Side-chain replacements in a nanobody against a Caudoviricetes coil containing protein

The target is a coil containing protein from unclassified Caudoviricetes, possibly a single domain of it: MNTKERIKEAVKAGVKIRSIADKAEVSYYRISSVVNPASYKSETKFDRFEEARINEALDNIKNAI

The starting binder is a nanobody, numbered sequentially along its chain: QVQLVESGGGLVQPGGSLRLSCVASGFSFSSSRRIFIGWFRQAPGKEREGLSLISTSSSGYTSYSDSVKGRFTISRDNAKNTVYLQMNSLKPEDTAVYYCVAEILRSGGYYYYWGQGTQVTVSS

Structure prediction before any mutation:
Amino acid sequence: MNTKERIKEAVKAGVKIRSIADKAEVSYYRISSVVNPASYKSETKFDRFEEARINEALDNIKNAI
Amino acid sequence: QVQLVESGGGLVQPGGSLRLSCVASGFSFSSSRRIFIGWFRQAPGKEREGLSLISTSSSGYTSYSDSVKGRFTISRDNAKNTVYLQMNSLKPEDTAVYYCVAEILRSGGYYYYWGQGTQVTVSS
């Protein structure tokens, strides 16, 4: 499952966009653009390090449940 | 001064294996800082490709690009300030300069450090 799919899945399960953005230290708007793509002019592309930060954040959120 | 030094590159036949090492100095893997470290490569005439990253934190997070998943394994030894890349089932298309790269959270944001690179050549 790729990073964008993981973000969408987490938000559908009730994880807040702000929680992901804060833990991953990635812009709120970059995370929001994945969840609400119609509201943005272009598709977000995460670099390898941004992906690592986001996926680690999502892993930590999952393990804390 | 942050420094990353790669070793373990060389010439190998297709199907062979190599193990790369990257020794870091000027910061500690055991610090409370957020640190991701790993490997990129660049073949002649191609853009740099991110291969694998590992977190130095207790989470143990790792990632792999699709091009190397299942063949390459990243690991680390925090006590030795060292990250490794075990490369198995090597192919001619793996021929490139391999760089150790670290992302470190510091005052003012994220900083990125690159080693000098080590050549890997896979050839009959």

All structures and binding effects described here come from computation, not measurement.

1. The predicted effect of asparagine in place of the binder's Phe36, in CDR1, is that binding gets weaker. The phenylalanine rests against the target's Phe49, Ala52, Arg53 and Glu56, whereas the mutant cannot be placed reliably. A small polar amide probably suits this patch poorly.

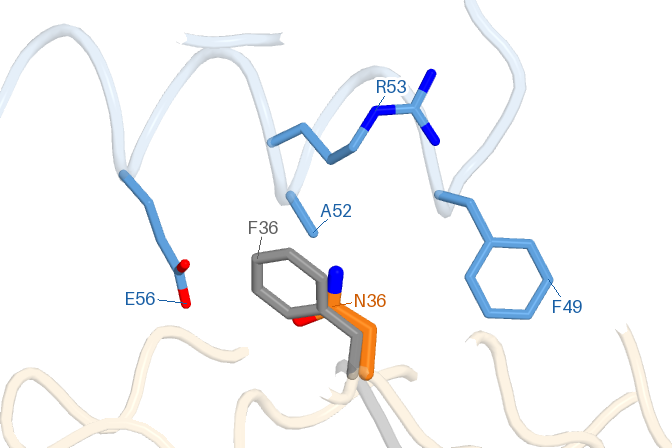
Asparagine (orange) in place of Phe36 (gray), with the target's Phe49, Ala52, Arg53 and Glu56 (blue). These views use one predicted model apiece and draw its polar contacts as dashes; the text goes by what most predictions agree on, which may be fewer bonds.

2. With asparagine in place of Tyr61, in CDR2, predicted binding goes down. The tyrosine lies along the target's helical Ala52, Asn55 and Glu56 and hydrogen-bonds to Asn55. No dependable complex emerges for the mutant, suggesting that a short hydrogen-bonding group cannot stand in for the ring.

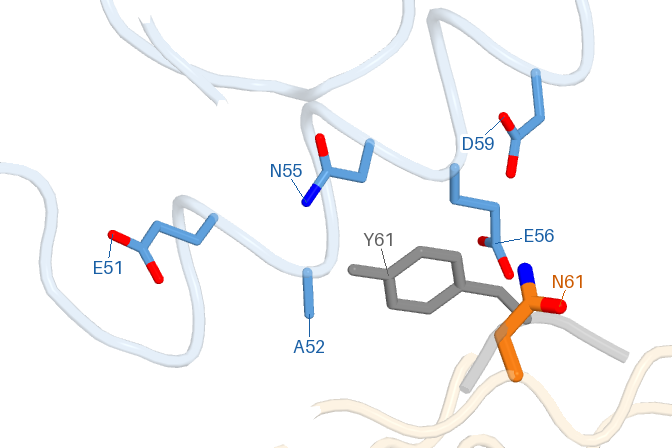
Asparagine in place of Tyr61, with the target's Ala52, Asn55 and Glu56.

3. The computed effect of proline in place of Tyr112, in CDR3, on binding is positive. Contact with the target's Phe49 is lost here, but the binder's Arg33 and Arg34 gain salt bridges to target Glu25, and Arg34 settles against target Arg53. The benefit therefore appears indirect. This mutant becomes the working design.

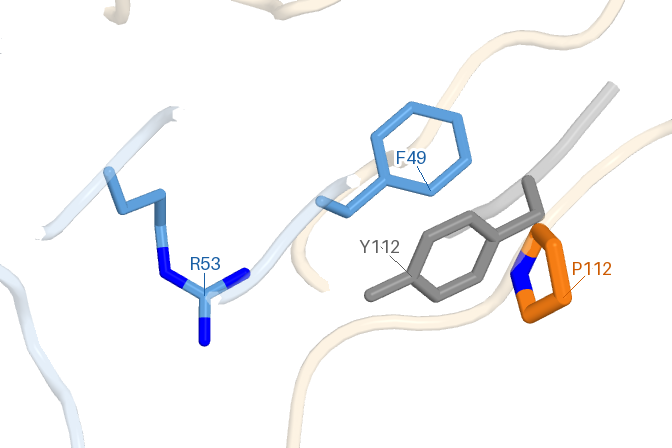
Proline in place of Tyr112, with the target's Phe49 and Arg53.

4. Lysine, glycine and histidine in place of the binder's Arg33, Ser55 and Tyr61 are expected to make binding much weaker. The original residues respectively pair with target Glu25, hydrogen-bond to target Glu56 and cover the adjoining helix. The mutant has no reliable placement, and no single replacement can be blamed.

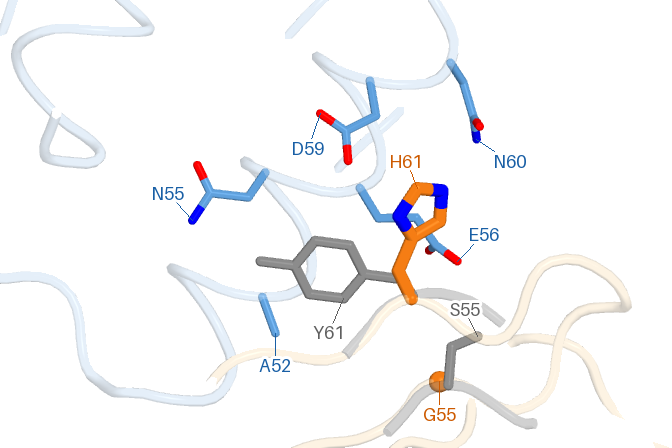
Histidine and glycine in place of Tyr61 and Ser55, overlaid on the earlier pose, with the target's Ala52, Asn55 and Glu56.

5. With tyrosine, lysine and tryptophan in place of the binder's Arg33, Ser55 and Glu103, modelled binding goes down sharply. The replaced residues supply salt bridges to the target's Glu25 and Arg53 and a hydrogen bond to its Glu56. Added bulk may contribute, but the mutant's position is too uncertain to tell.

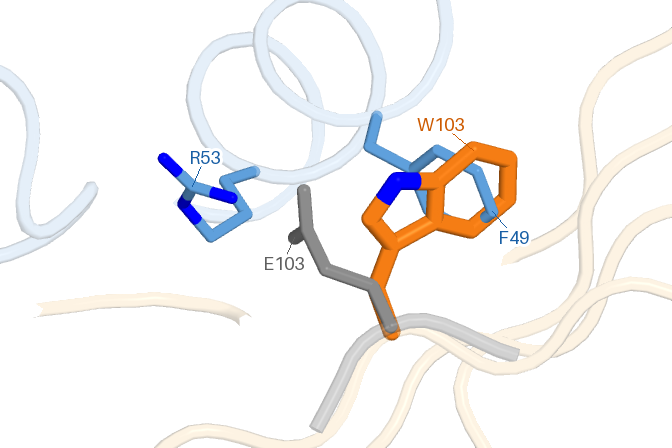
Tryptophan in place of Glu103, overlaid on the earlier pose, with the target's Phe49 and Arg53.

6. The predicted effect of isoleucine in place of Leu105, in CDR3, is about neutral. Neither isomer touches the target consistently. The binder's Arg34 is no longer near the like charge of target Arg53, without evident benefit, and the working design keeps leucine.

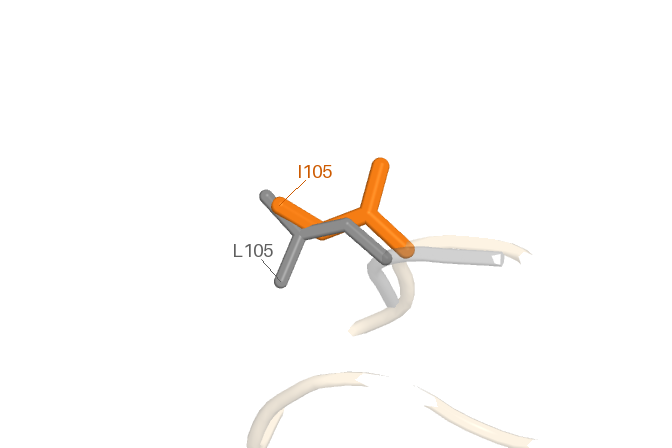
Isoleucine in place of Leu105, with no target residue near enough to draw.

7. The modelled effect of serine in place of Arg33, in CDR1, is that binding gets weaker. Short and uncharged, serine gives up the salt bridge to target Glu25, a plausible cause. The binder also loses Arg34's packing against target Arg53 and Tyr61's hydrogen bond to target Asn55.

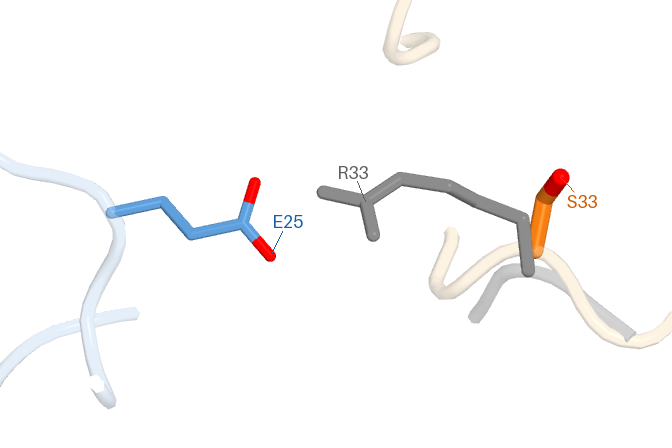
Serine in place of Arg33, with the target's Glu25.

8. With isoleucine in place of the binder's Phe36, computed binding falls steeply. Isoleucine still meets the target's Phe49, Ala52 and Arg53 but misses Glu56. Both CDR1 arginines also lose their salt bridges to target Glu25, which may matter more than the local change.

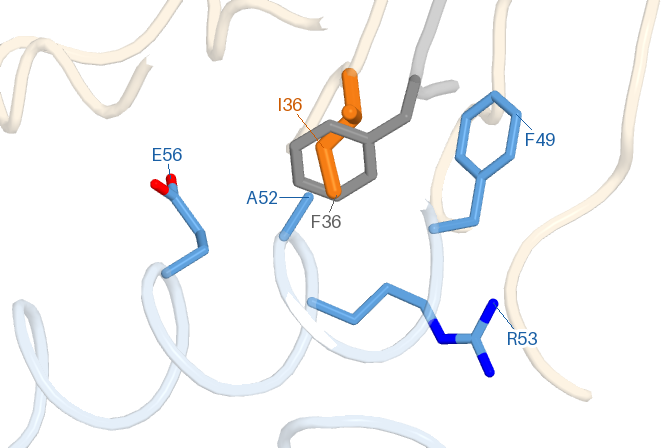
Isoleucine in place of Phe36, with the target's Phe49, Ala52, Arg53 and Glu56.

9. The expected effect of phenylalanine in place of Glu103, in CDR3, is strongly negative. Glutamate lies against the target's Phe49 and pairs with its Arg53, while the mutant yields no trustworthy complex. There may be too little room here for an aromatic ring.

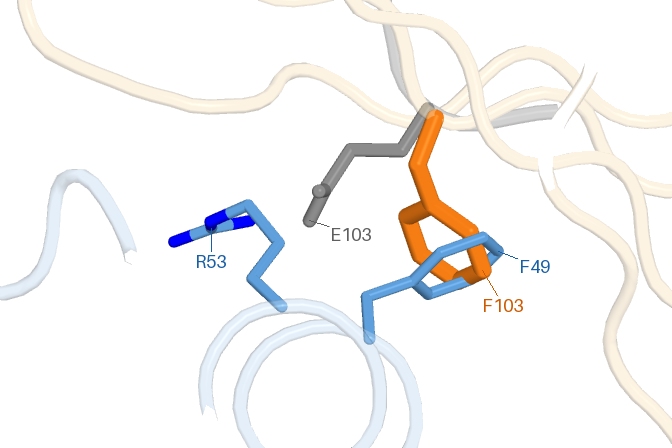
Phenylalanine in place of Glu103, overlaid on the earlier pose, with the target's Phe49 and Arg53.

10. Valine in place of Ile35, in CDR1, is predicted to make binding stronger. The side chain is one carbon smaller, but neither version steadily touches the target, so the contacts leave the gain unexplained. Valine joins Pro112 in the working design.

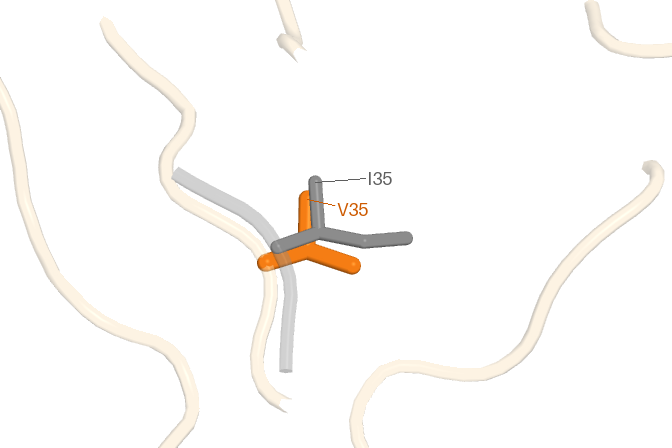
Valine in place of Ile35, with no target residue near enough to draw.

11. With isoleucine in place of both Phe36 and Leu105, and tyrosine in place of Pro112, the binder's predicted affinity goes up. Ile36 keeps only the contact with target Phe49, which Tyr112 now also touches. Ile105 reaches the target's Glu25 and Arg53, and the binder's Tyr110 shifts its hydrogen bond to the Glu25 backbone. Neither isoleucine helps alone in earlier mutants, so context, possibly including Val35, seems to matter. All three replacements enter the working design.

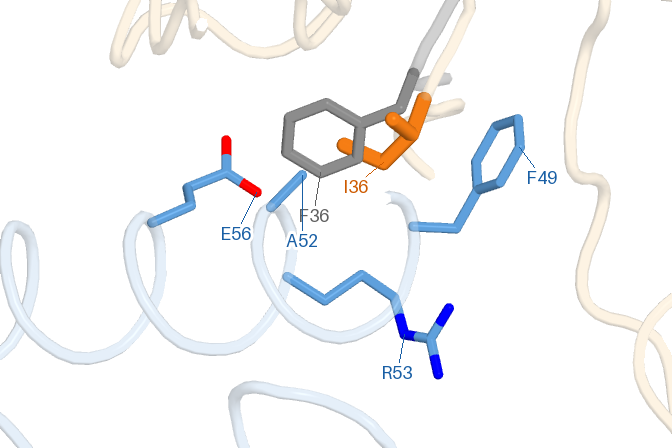
Isoleucine in place of Phe36, with the target's Phe49, Ala52, Arg53 and Glu56.

12. Lysine, leucine and tryptophan in place of the binder's Arg34, Ser55 and Ile105 are predicted to make binding much weaker. The original trio engages the target's Glu25, Arg53 and Glu56; the mutant finds no convincing orientation. Leucine lacks serine's hydroxyl and tryptophan may crowd the site, but their effects cannot be separated from lysine's.

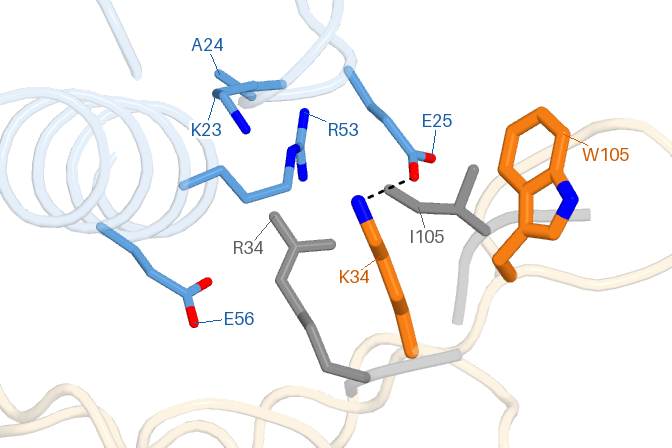
Lysine and tryptophan in place of Arg34 and Ile105, with the target's Glu25, Arg53 and Glu56.

13. With methionine in place of Ile105, in CDR3, computed binding goes down. Methionine does not maintain isoleucine's packing against the target's Glu25 and Arg53, and rearranged hydrogen bonds from the binder's Tyr110 fail to compensate. A compact, branched side chain may sit more steadily here.

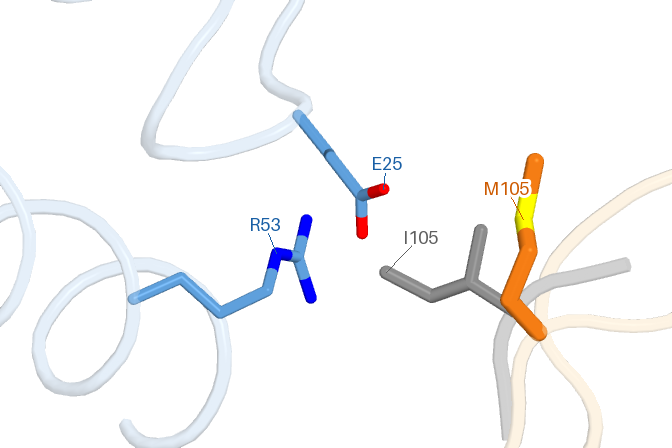
Methionine in place of Ile105, with the target's Glu25 and Arg53.

14. The modelled effect of tryptophan in place of Arg34, in CDR1, is strongly negative. Arginine forms salt bridges with the target's Glu25 and Glu56, whereas the neutral indole merely leans on Glu56. The binder's Ile105 also loses its contacts. Positive charge seems valuable here despite the nearby target Arg53.

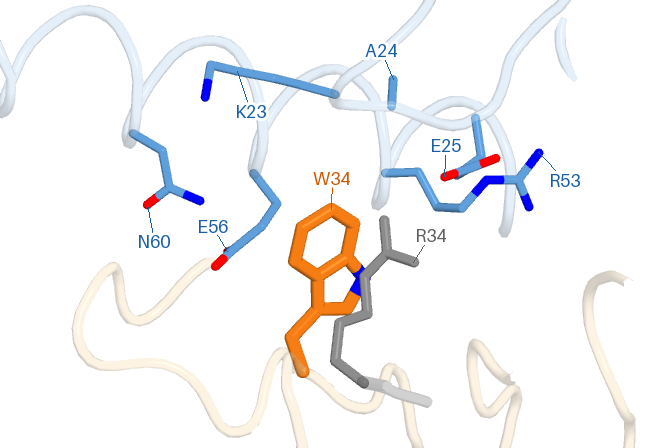
Tryptophan in place of Arg34, with the target's Glu25, Arg53 and Glu56.

15. Serine, arginine and proline in place of the binder's Arg33, Ile105 and Tyr110 are expected to weaken binding. Ser33 and Pro110 both lose hold of target Glu25. Arg105 forms a new salt bridge to it but brings positive charge near target Arg53, and the binder's Arg34 loses its bridge to target Glu56. The new pairing apparently cannot offset these costs.

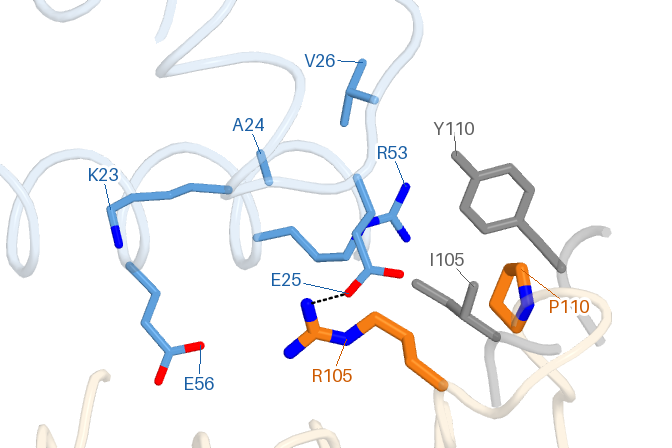
Arginine and proline in place of Ile105 and Tyr110, with the target's Glu25, Arg53 and Glu56.

16. With glycine in place of the binder's Glu103, predicted binding roughly stays put. The salt bridge to target Arg53 disappears, and glycine only grazes target Phe49. New contacts may compensate, as the binder's Ile36 reaches Arg53 and its Tyr110 meets Phe49 and hydrogen-bonds to Arg53. Glutamate is retained, though its charge appears dispensable.

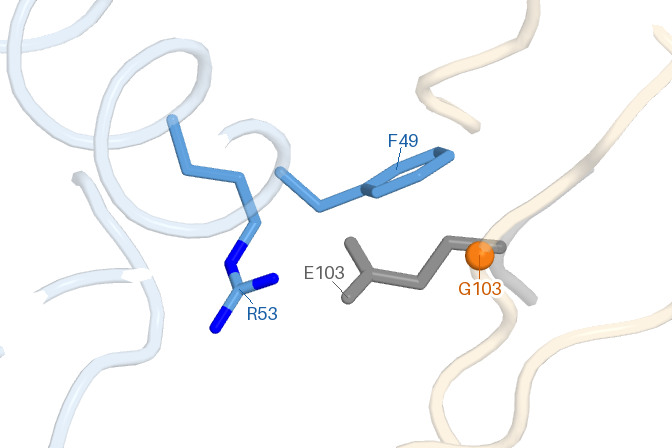
Glycine in place of Glu103, with the target's Phe49 and Arg53.

17. The computed effect of phenylalanine in place of Leu53, in CDR2, is essentially neutral. Both hydrophobic side chains rest on the target's Arg48 and Phe49, so the ring seems to fit without adding anything. The working design keeps leucine.

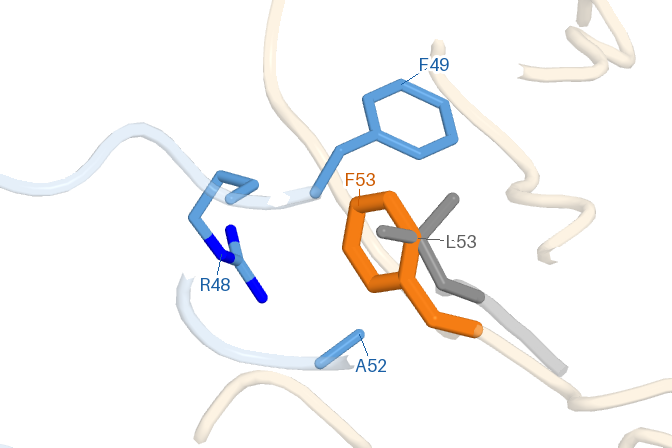
Phenylalanine in place of Leu53, with the target's Arg48, Phe49 and Ala52.

18. The expected effect of lysine, threonine and asparagine in place of the binder's Arg34, Ile105 and Tyr112 is that binding gets far weaker. Lysine pairs with target Glu56 and hydrogen-bonds to the target's Lys23 backbone, but both CDR1 salt bridges to target Glu25 vanish. Thr105 and Asn112 only brush the target's Glu25 and Phe49, respectively. Lost charge pairing and thinner packing may both contribute.

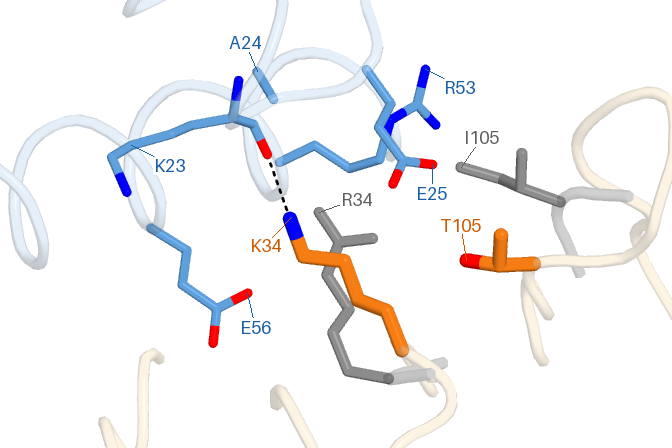
Lysine and threonine in place of Arg34 and Ile105, with the target's Lys23, Glu25 and Glu56.

The best design overall is mutant 11: QVQLVESGGGLVQPGGSLRLSCVASGFSFSSSRRVIIGWFRQAPGKEREGLSLISTSSSGYTSYSDSVKGRFTISRDNAKNTVYLQMNSLKPEDTAVYYCVAEIIRSGGYYYYWGQGTQVTVSS

It carries valine in place of Ile35 and isoleucine in place of both Phe36 and Leu105, with the original Tyr112 restored. Its predicted binding is far better than that of the starting design, although confidence in the modelled interface is only moderate.

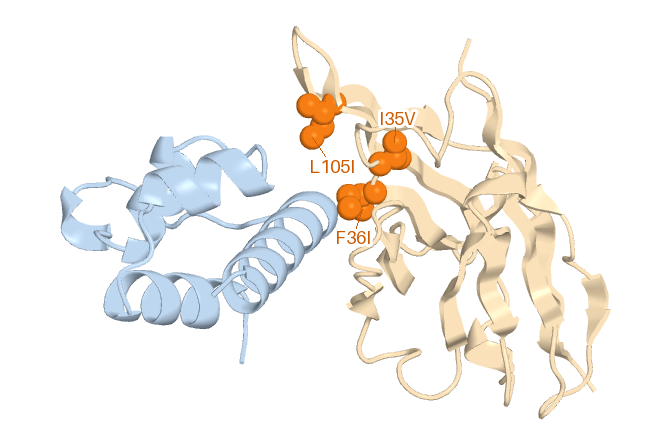
The final complex, with the target pale blue, the binder pale orange and side chains differing from the start as orange spheres.

The predictions favor a binder that covers the target's Phe49 with hydrophobic side chains, here Ile36, Phe40, Leu53, Val101 and Tyr112, and gives the target's Glu25 and Glu56 charged or polar partners. Binder arginines at 33 and 34 supply the salt bridges, and serines at 55, 57 and 59 supply hydrogen bonds, though no serine is tested alone. Tyrosine at 61 suits the helix around target Asn55, and isoleucine at 105, in the final context, suits the surface of target Glu25 and Arg53.

On the binder, the predictions disfavor losing the positive charge at 33 or 34, asparagine at 36 or 61, methionine at 105, and aromatic bulk at 103, where glutamate or glycine serves. Isoleucine at 36 is favored only alongside the accompanying replacements and should not be assumed to help alone.